# A helical minibinder against a SUKH superfamily protein

The target was a SUKH superfamily protein from Flammeovirgaceae, possibly one domain of a longer chain. Its binding site combined helices, strands and acidic loops, and faced the second and third helices of a 90-residue minibinder.

Target sequence: MTDQELNRLFKNHKIPSDYIKLRNFEFSLDSQSDYYSNGFELLFDENDFMLKTYSTDNSFLDSFIIFAQADGTGSLYAYWLNNGELTQDTPIVIFGSEEGVYAIADNFKDLLKILTFDSEPMVYYDEISYYKNLADYNVSKNRSEYIKWLKSEFKIDPIESTEELVLIAQQKYQKDLEAWINKFTEI

Starting binder: DEDIEEWVKEQFEQVMEELNEVFKEAGFDVEGFEDQAEKYRKKLKQMYHRYEDEEDFDEEELKEKIEKRIEGFVKRMKRVVEIEKEEREQ

On the target, a helical patch carried Phe49, Lys52, Thr53 and Tyr54. The middle of the site comprised Asp71 to Thr73 and Ser97 to Glu99, and a tyrosine-rich stretch ran from Met122 to Tyr131.

All structures and binding effects described here were computed, not measured. Each mutant was compared with the parent sequence, the best design up to that point.

## The target's central loops and helical patch

Following mutation of glutamine 36 to asparagine, methionine 47 to phenylalanine and arginine 76 to phenylalanine, predicted binding was greatly reduced. The mutant could not be placed reliably on the target, leaving the cause uncertain. In the parent, binder Gln36 had hydrogen-bonded to the backbone of target Thr73, while Arg76 had bonded to target Thr53 and Glu99 in ways phenylalanine cannot.

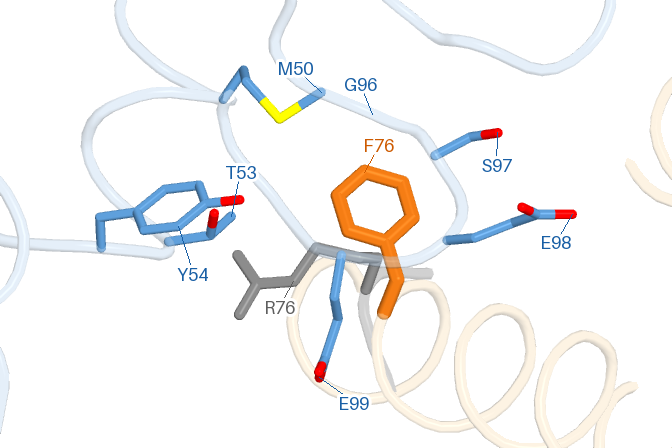
Arginine 76 to phenylalanine near target Thr53, Tyr54 and Glu99, with the old side chain gray, the new one orange and target residues blue. Throughout, dashed lines are the polar contacts of just the one model drawn; some don't hold up in repeat predictions, and the text doesn't count them.

Next came histidine 49 to lysine, arginine 69 to histidine and glycine 72 to alanine. Modelled binding was diminished. Binder residue 69 exchanged salt bridges with target Glu98 and Asp126 for contact with Tyr124 and Tyr125, perhaps a poor trade in this setting. The binder's Ala72 only grazed the target, and Lys49 found no lasting partner.

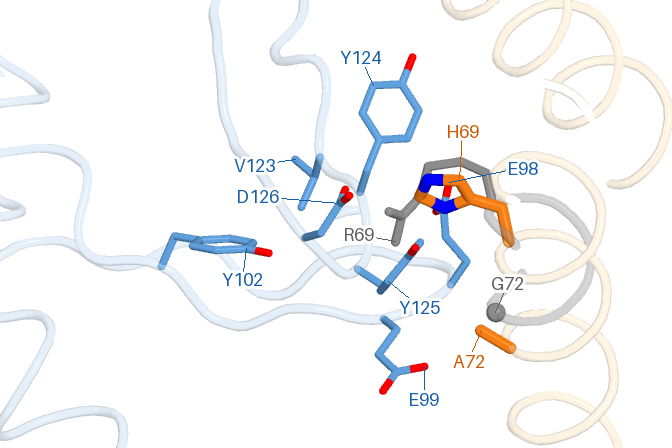
Arginine 69 to histidine and glycine 72 to alanine near target Glu98, Tyr124, Tyr125 and Asp126.

Relative to the parent sequence, glutamine 36 to asparagine, histidine 49 to lysine and isoleucine 83 to valine sharply weakened the predicted association. Again no dependable complex emerged. Binder Ile83 had rested against target Phe49, Lys52 and Thr53. Both unplaced mutants shared Asn36, which cast suspicion on that shorter side chain without isolating it.

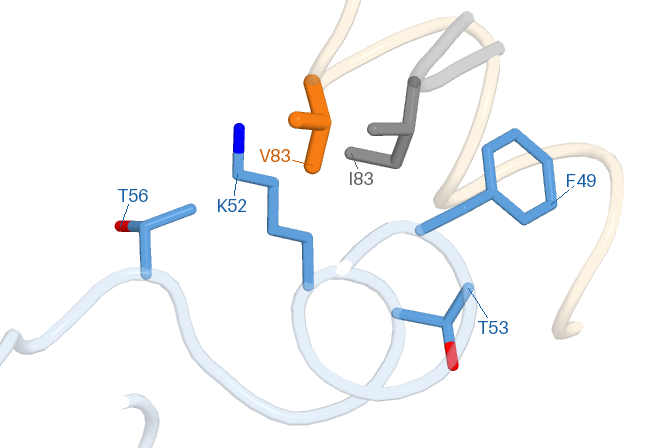
Isoleucine 83 to valine beside target Phe49, Lys52 and Thr53.

As a variant of the parent, the mutant with glutamine 36 to leucine and glycine 72 to leucine was a stronger predicted binder, and became the new parent sequence. Binder Leu36 lay against target Thr73 without the former hydrogen bond. Binder Leu72 reached target Glu98, Glu99 and Tyr125, probably filling space that glycine had left empty. Even glutamates offer methylene groups for such packing.

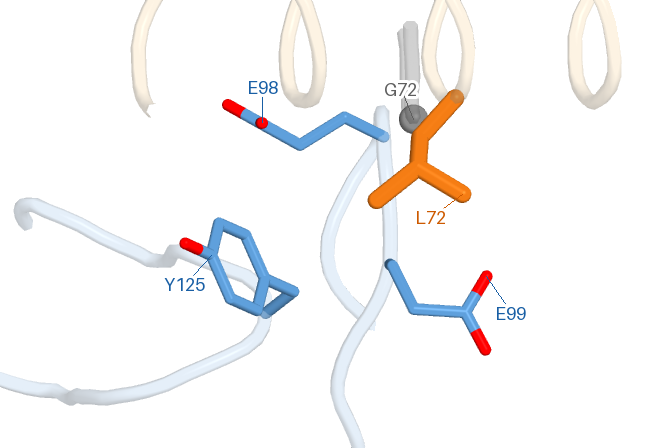
Glycine 72 to leucine beside target Glu98, Glu99 and Tyr125.

Lysine 43 to arginine and glutamate 87 to isoleucine in the binder were expected to lower affinity substantially. Binder Arg43 kept the salt bridge to target Asp71 and added one to Glu120. Ile87, however, lost the ion pair with target Lys52 and hardly reached Phe49, a loss that may have outweighed the gain.

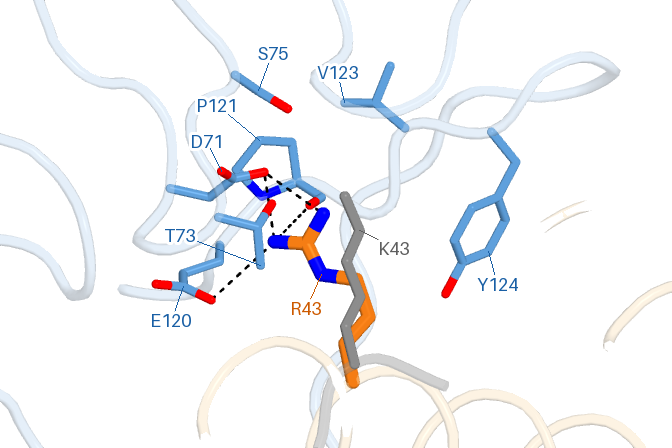
Lysine 43 to arginine near target Asp71, Glu120 and Pro121.

With aspartate 53 to proline, leucine 72 to phenylalanine and arginine 76 to asparagine, computed binding went down steeply, and the binder shifted position. Binder Arg76 had hydrogen-bonded to target Thr53 and Tyr54, whereas the short asparagine scarcely reached that helix. Binder Phe72 stayed against target Glu98 and Glu99. Pro53 made no lasting contact and may have disturbed the binder's second helix.

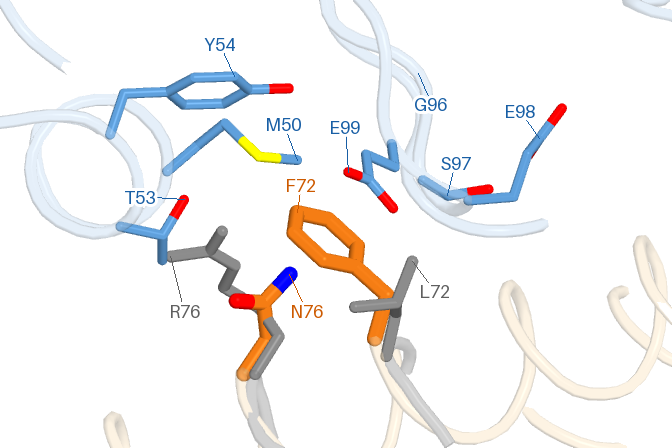
Arginine 76 to asparagine and leucine 72 to phenylalanine near target Thr53, Tyr54 and Glu98, with the old binder overlaid on the new pose.

Following leucine 72 to methionine, phenylalanine 73 to leucine and glutamate 84 to arginine, predicted binding was reduced. Binder residue 72 lost contact with target Glu98, and residue 73 with target Ser97, while Arg84 still touched target Phe49. Binder Tyr40 also moved its hydrogen bond from target Glu98 to Ser97. A looser fit at the center was one plausible cause.

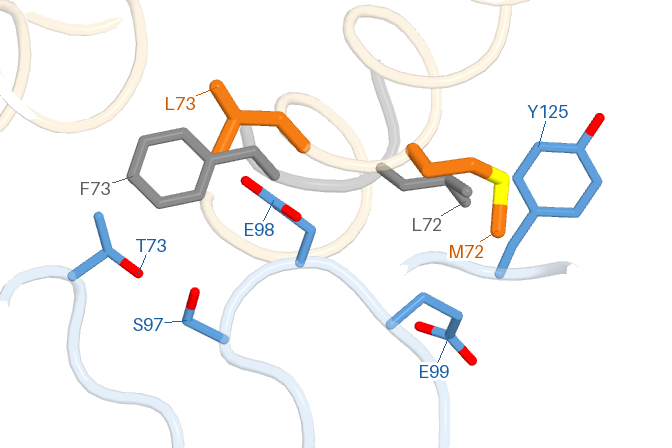
Leucine 72 to methionine and phenylalanine 73 to leucine near target Ser97, Glu98 and Glu99.

Asparagine 20 to phenylalanine and arginine 79 to lysine were examined together. They enhanced modelled binding and were carried forward. Phe20, in the binder's first helix, had no lasting target contact, and Lys79 touched target Thr53 as arginine had. Those contacts did not explain the gain, although binder Lys43 acquired hydrogen bonds to target Thr73 and Ser97.

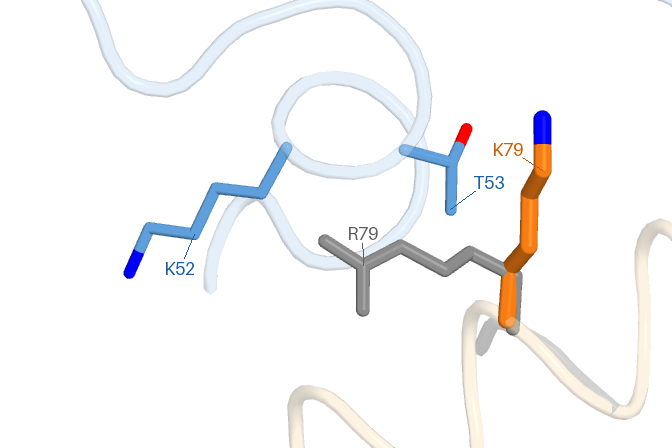
Arginine 79 to lysine beside target Lys52 and Thr53.

## The acidic loops and their margins

Relative to this parent, lysine 43 to arginine, arginine 69 to tyrosine and glutamate 87 to leucine greatly weakened the predicted association. Binder Arg43 paired with target Asp71 and Glu98 but lacked lysine's hydrogen bonds to Thr73 and Ser97. Tyr69 gave up salt bridges to target Asp126 and Glu127, and Leu87 lost touch with target Phe49 and Lys52. Arg43 had again accompanied the loss of binder Glu87, so their effects remained inseparable.

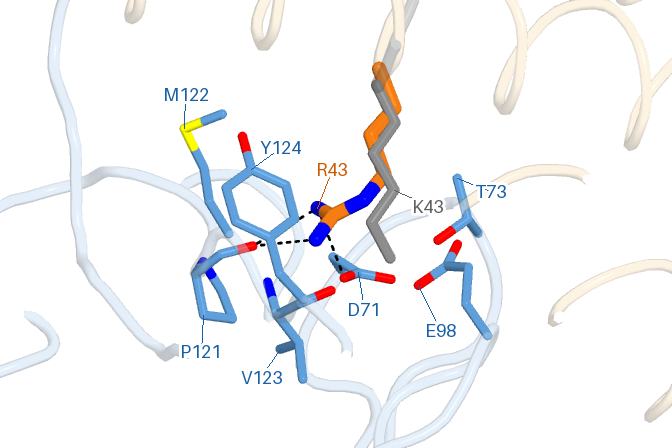
Lysine 43 to arginine near target Asp71, Thr73 and Glu98.

The variant carrying lysine 39 to aspartate, lysine 65 to arginine and isoleucine 83 to valine was a stronger binder in the model, and replaced the parent. Binder Asp39 still touched target Gly72, and Val83 preserved isoleucine's contacts with the helical patch, so valine was evidently tolerated. Binder residue 65 traded a salt bridge with target Asp126 for packing against Tyr124. No one change clearly accounted for the improvement.

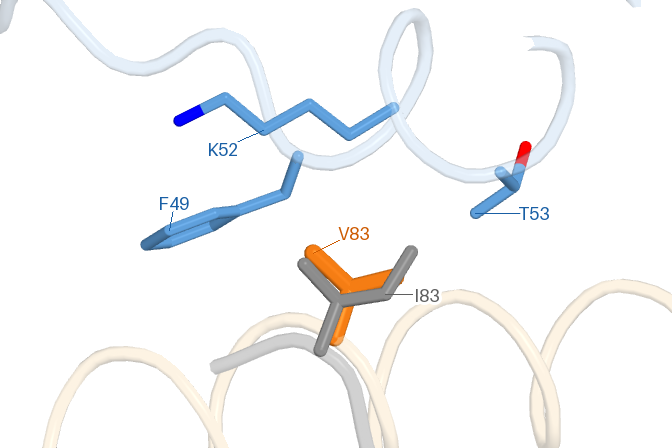
Isoleucine 83 to valine against target Phe49, Lys52 and Thr53.

Leucine 36 to phenylalanine and tyrosine 40 to lysine were expected to lower affinity. Both binder positions still touched target Thr73, and Lys40 replaced tyrosine's hydrogen bond to target Glu98 with a salt bridge. A flexible lysine may have covered this surface less well than the ring, or Phe36 may have been too bulky.

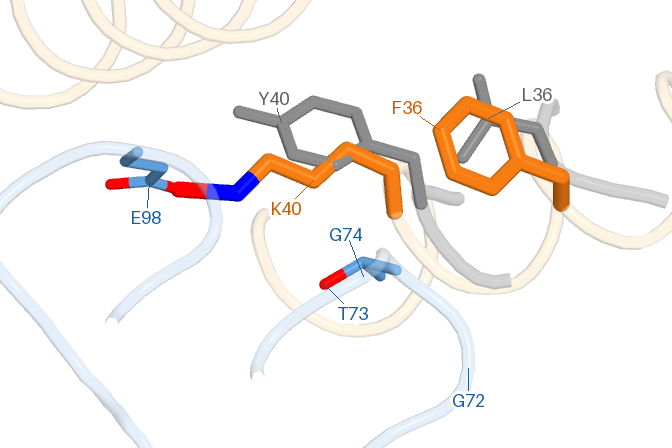
Tyrosine 40 to lysine and leucine 36 to phenylalanine near target Thr73 and Glu98.

With leucine 36 to lysine and valine 80 to alanine, computed binding fell markedly. Binder Lys36 remained against target Thr73, but brought a charge to a spot leucine had covered with hydrocarbon. The smaller Ala80 touched target Phe49 instead of Thr53, and binder Arg76 lost contact with target Met50. Either mutation could have weakened the nonpolar packing.

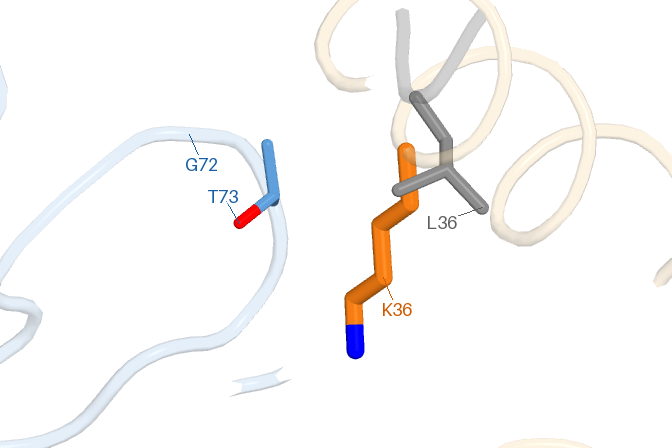
Leucine 36 to lysine beside target Gly72 and Thr73.

Following leucine 36 to serine and arginine 69 to phenylalanine, predicted binding was much reduced. Binder Ser36 no longer reached target Thr73, and neighboring Tyr40 lost its hold on target Glu98. Binder Phe69 still lay against target Glu98 and Tyr124 but could not reproduce arginine's polar bonds to them. Glu98 thus lost polar partners from both binder helices, a likely cost.

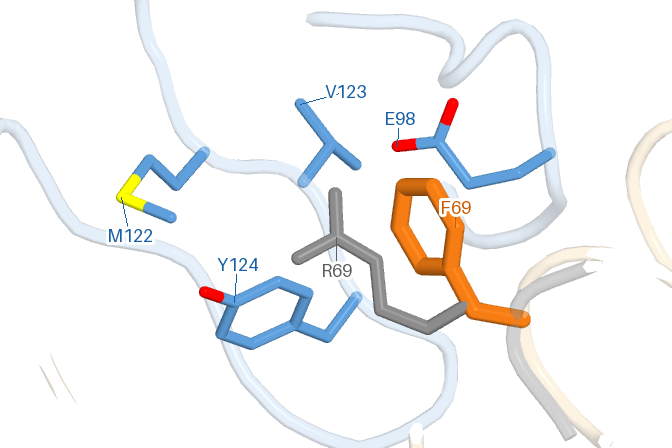
Arginine 69 to phenylalanine near target Glu98 and Tyr124.

## The tyrosine-rich stretch and the adjoining center

The next mutant combined tyrosine 40 to glutamine, histidine 49 to lysine and arginine 50 to leucine. Modelled binding was severely diminished. Binder Gln40 lost target Glu98. Leu50 retained target Tyr131 but forfeited arginine's contact with Met122, salt bridge to Glu127 and hydrogen bond to Ser129. A salt bridge from binder Lys49 to target Asp136, replacing a hydrogen bond, apparently could not compensate.

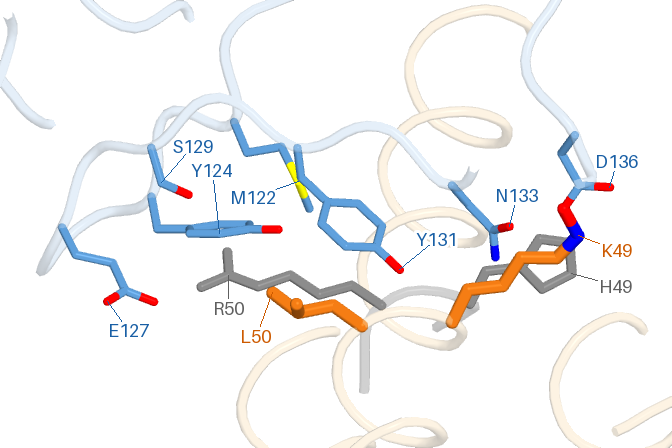
Arginine 50 to leucine and histidine 49 to lysine near target Glu127, Ser129, Tyr131 and Asp136.

Relative to the parent sequence, glutamine 46 to leucine, arginine 65 to methionine and arginine 69 to histidine strengthened the predicted association, and all were retained. Binder Leu46 settled against target Met122, Tyr131 and Asp136, where glutamine had made only glancing contact. Met65 spanned target Tyr124 and Tyr125, suggesting that added nonpolar coverage helped. Binder His69 hydrogen-bonded to target Glu98, a bond absent from the earlier histidine mutant, so its value may have depended on its neighbors.

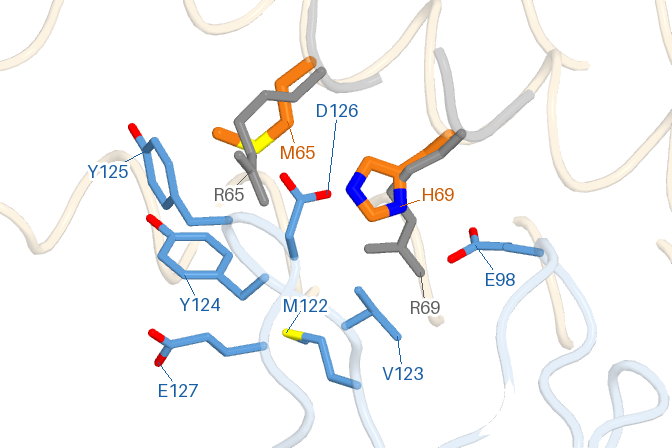
Arginine 69 to histidine and arginine 65 to methionine near target Glu98, Tyr124 and Tyr125.

As a variant of that parent, the mutant with arginine 76 to phenylalanine and glutamate 84 to methionine was a weaker predicted binder. Binder Phe76 kept contact with target Met50 and Ser97 but lost the hydrogen bonds to Thr53 and Tyr54 and the salt bridge to Glu99. Met84 touched target Phe49 as glutamate had, making the dismantled polar network the likelier cause.

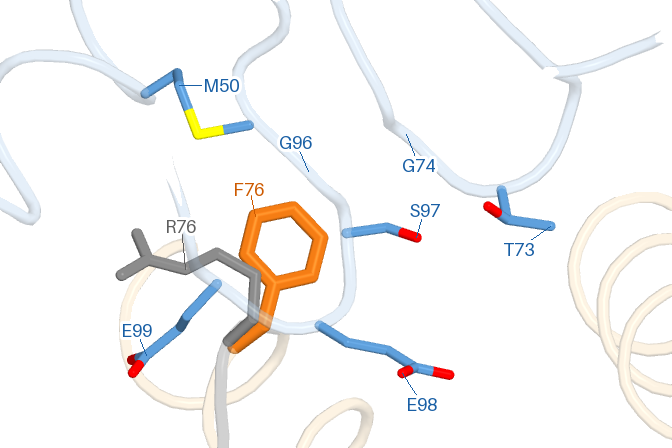
Arginine 76 to phenylalanine near target Met50, Ser97 and Glu99.

Methionine 47 to phenylalanine and leucine 72 to alanine in the binder were expected to lower affinity. Phe47 added target Met122 to its contact with Tyr124, but binder Met65 lost that tyrosine, possibly through crowding. Binder Ala72 touched target Glu98 and Tyr125 but no longer Glu99, and probably filled the space less completely than leucine.

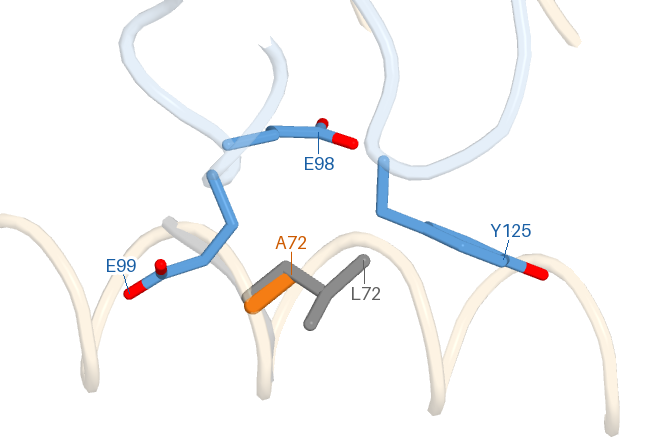
Leucine 72 to alanine near target Glu98, Glu99 and Tyr125.

With aspartate 39 to leucine, arginine 50 to isoleucine and lysine 68 to serine, computed binding dropped sharply. Binder Leu39 still touched target Gly72. Ile50 preserved packing against target Met122, Tyr124 and Tyr131 but lost the hydrogen bond to Ser129, while Ser68 abandoned the salt bridge to target Asp126. Packing alone seemed unable to replace these polar links.

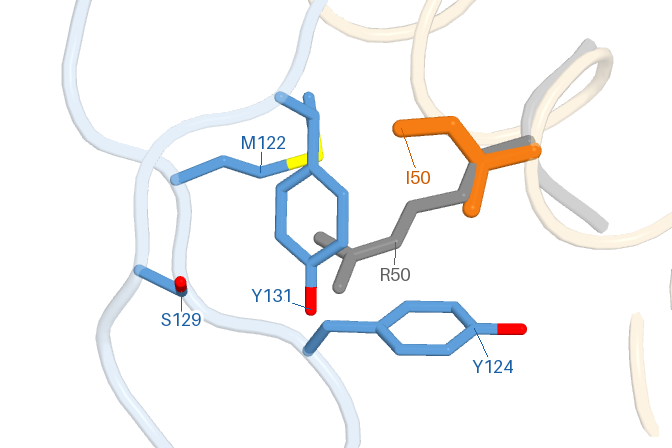
Arginine 50 to isoleucine near target Met122, Tyr124, Ser129 and Tyr131.

## The assembled interface

The best design overall was the mutant that introduced Leu46, Met65 and His69 into a binder already carrying Phe20, Leu36, Asp39, Leu72, Lys79 and Val83. It was predicted to bind far better than the starting design, with a confidently modelled interface.

Final binder: DEDIEEWVKEQFEQVMEELFEVFKEAGFDVEGFEDLAEDYRKKLKLMYHRYEDEEDFDEEELKEMIEKHIELFVKRMKKVVEVEKEEREQ

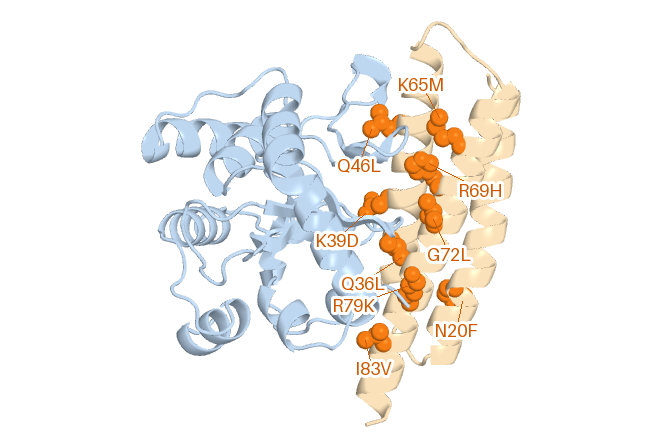
The final complex, with the target pale blue, the binder pale orange and side chains differing from the start as orange spheres.

Although mutations were never tested singly, the predictions favored medium-sized nonpolar side chains at several binder positions. These were Leu36 against target Thr73, Leu72 against Glu98 and Glu99, Leu46 against Met122 and Tyr131, and Met65 against Tyr124 and Tyr125. Binder valines 80 and 83 covered the helical patch, and Phe73 met target Ser97.

They also favored keeping the binder's polar anchors: Arg76 for target Thr53, Tyr54 and Glu99, Arg50 for Ser129, Lys43 for Asp71, Lys68 for Asp126 and Glu87 for Lys52. Target Glu98 was best served by hydrogen bonds from binder Tyr40 and, in the final setting, His69.

The changes to avoid, by these predictions, were nonpolar replacements for binder Arg50, Arg76 or Glu87, loss of the ring at 40, phenylalanine or tyrosine at 69, and departures from leucine at 36 or 72. An extra salt bridge did not by itself ensure stronger predicted binding.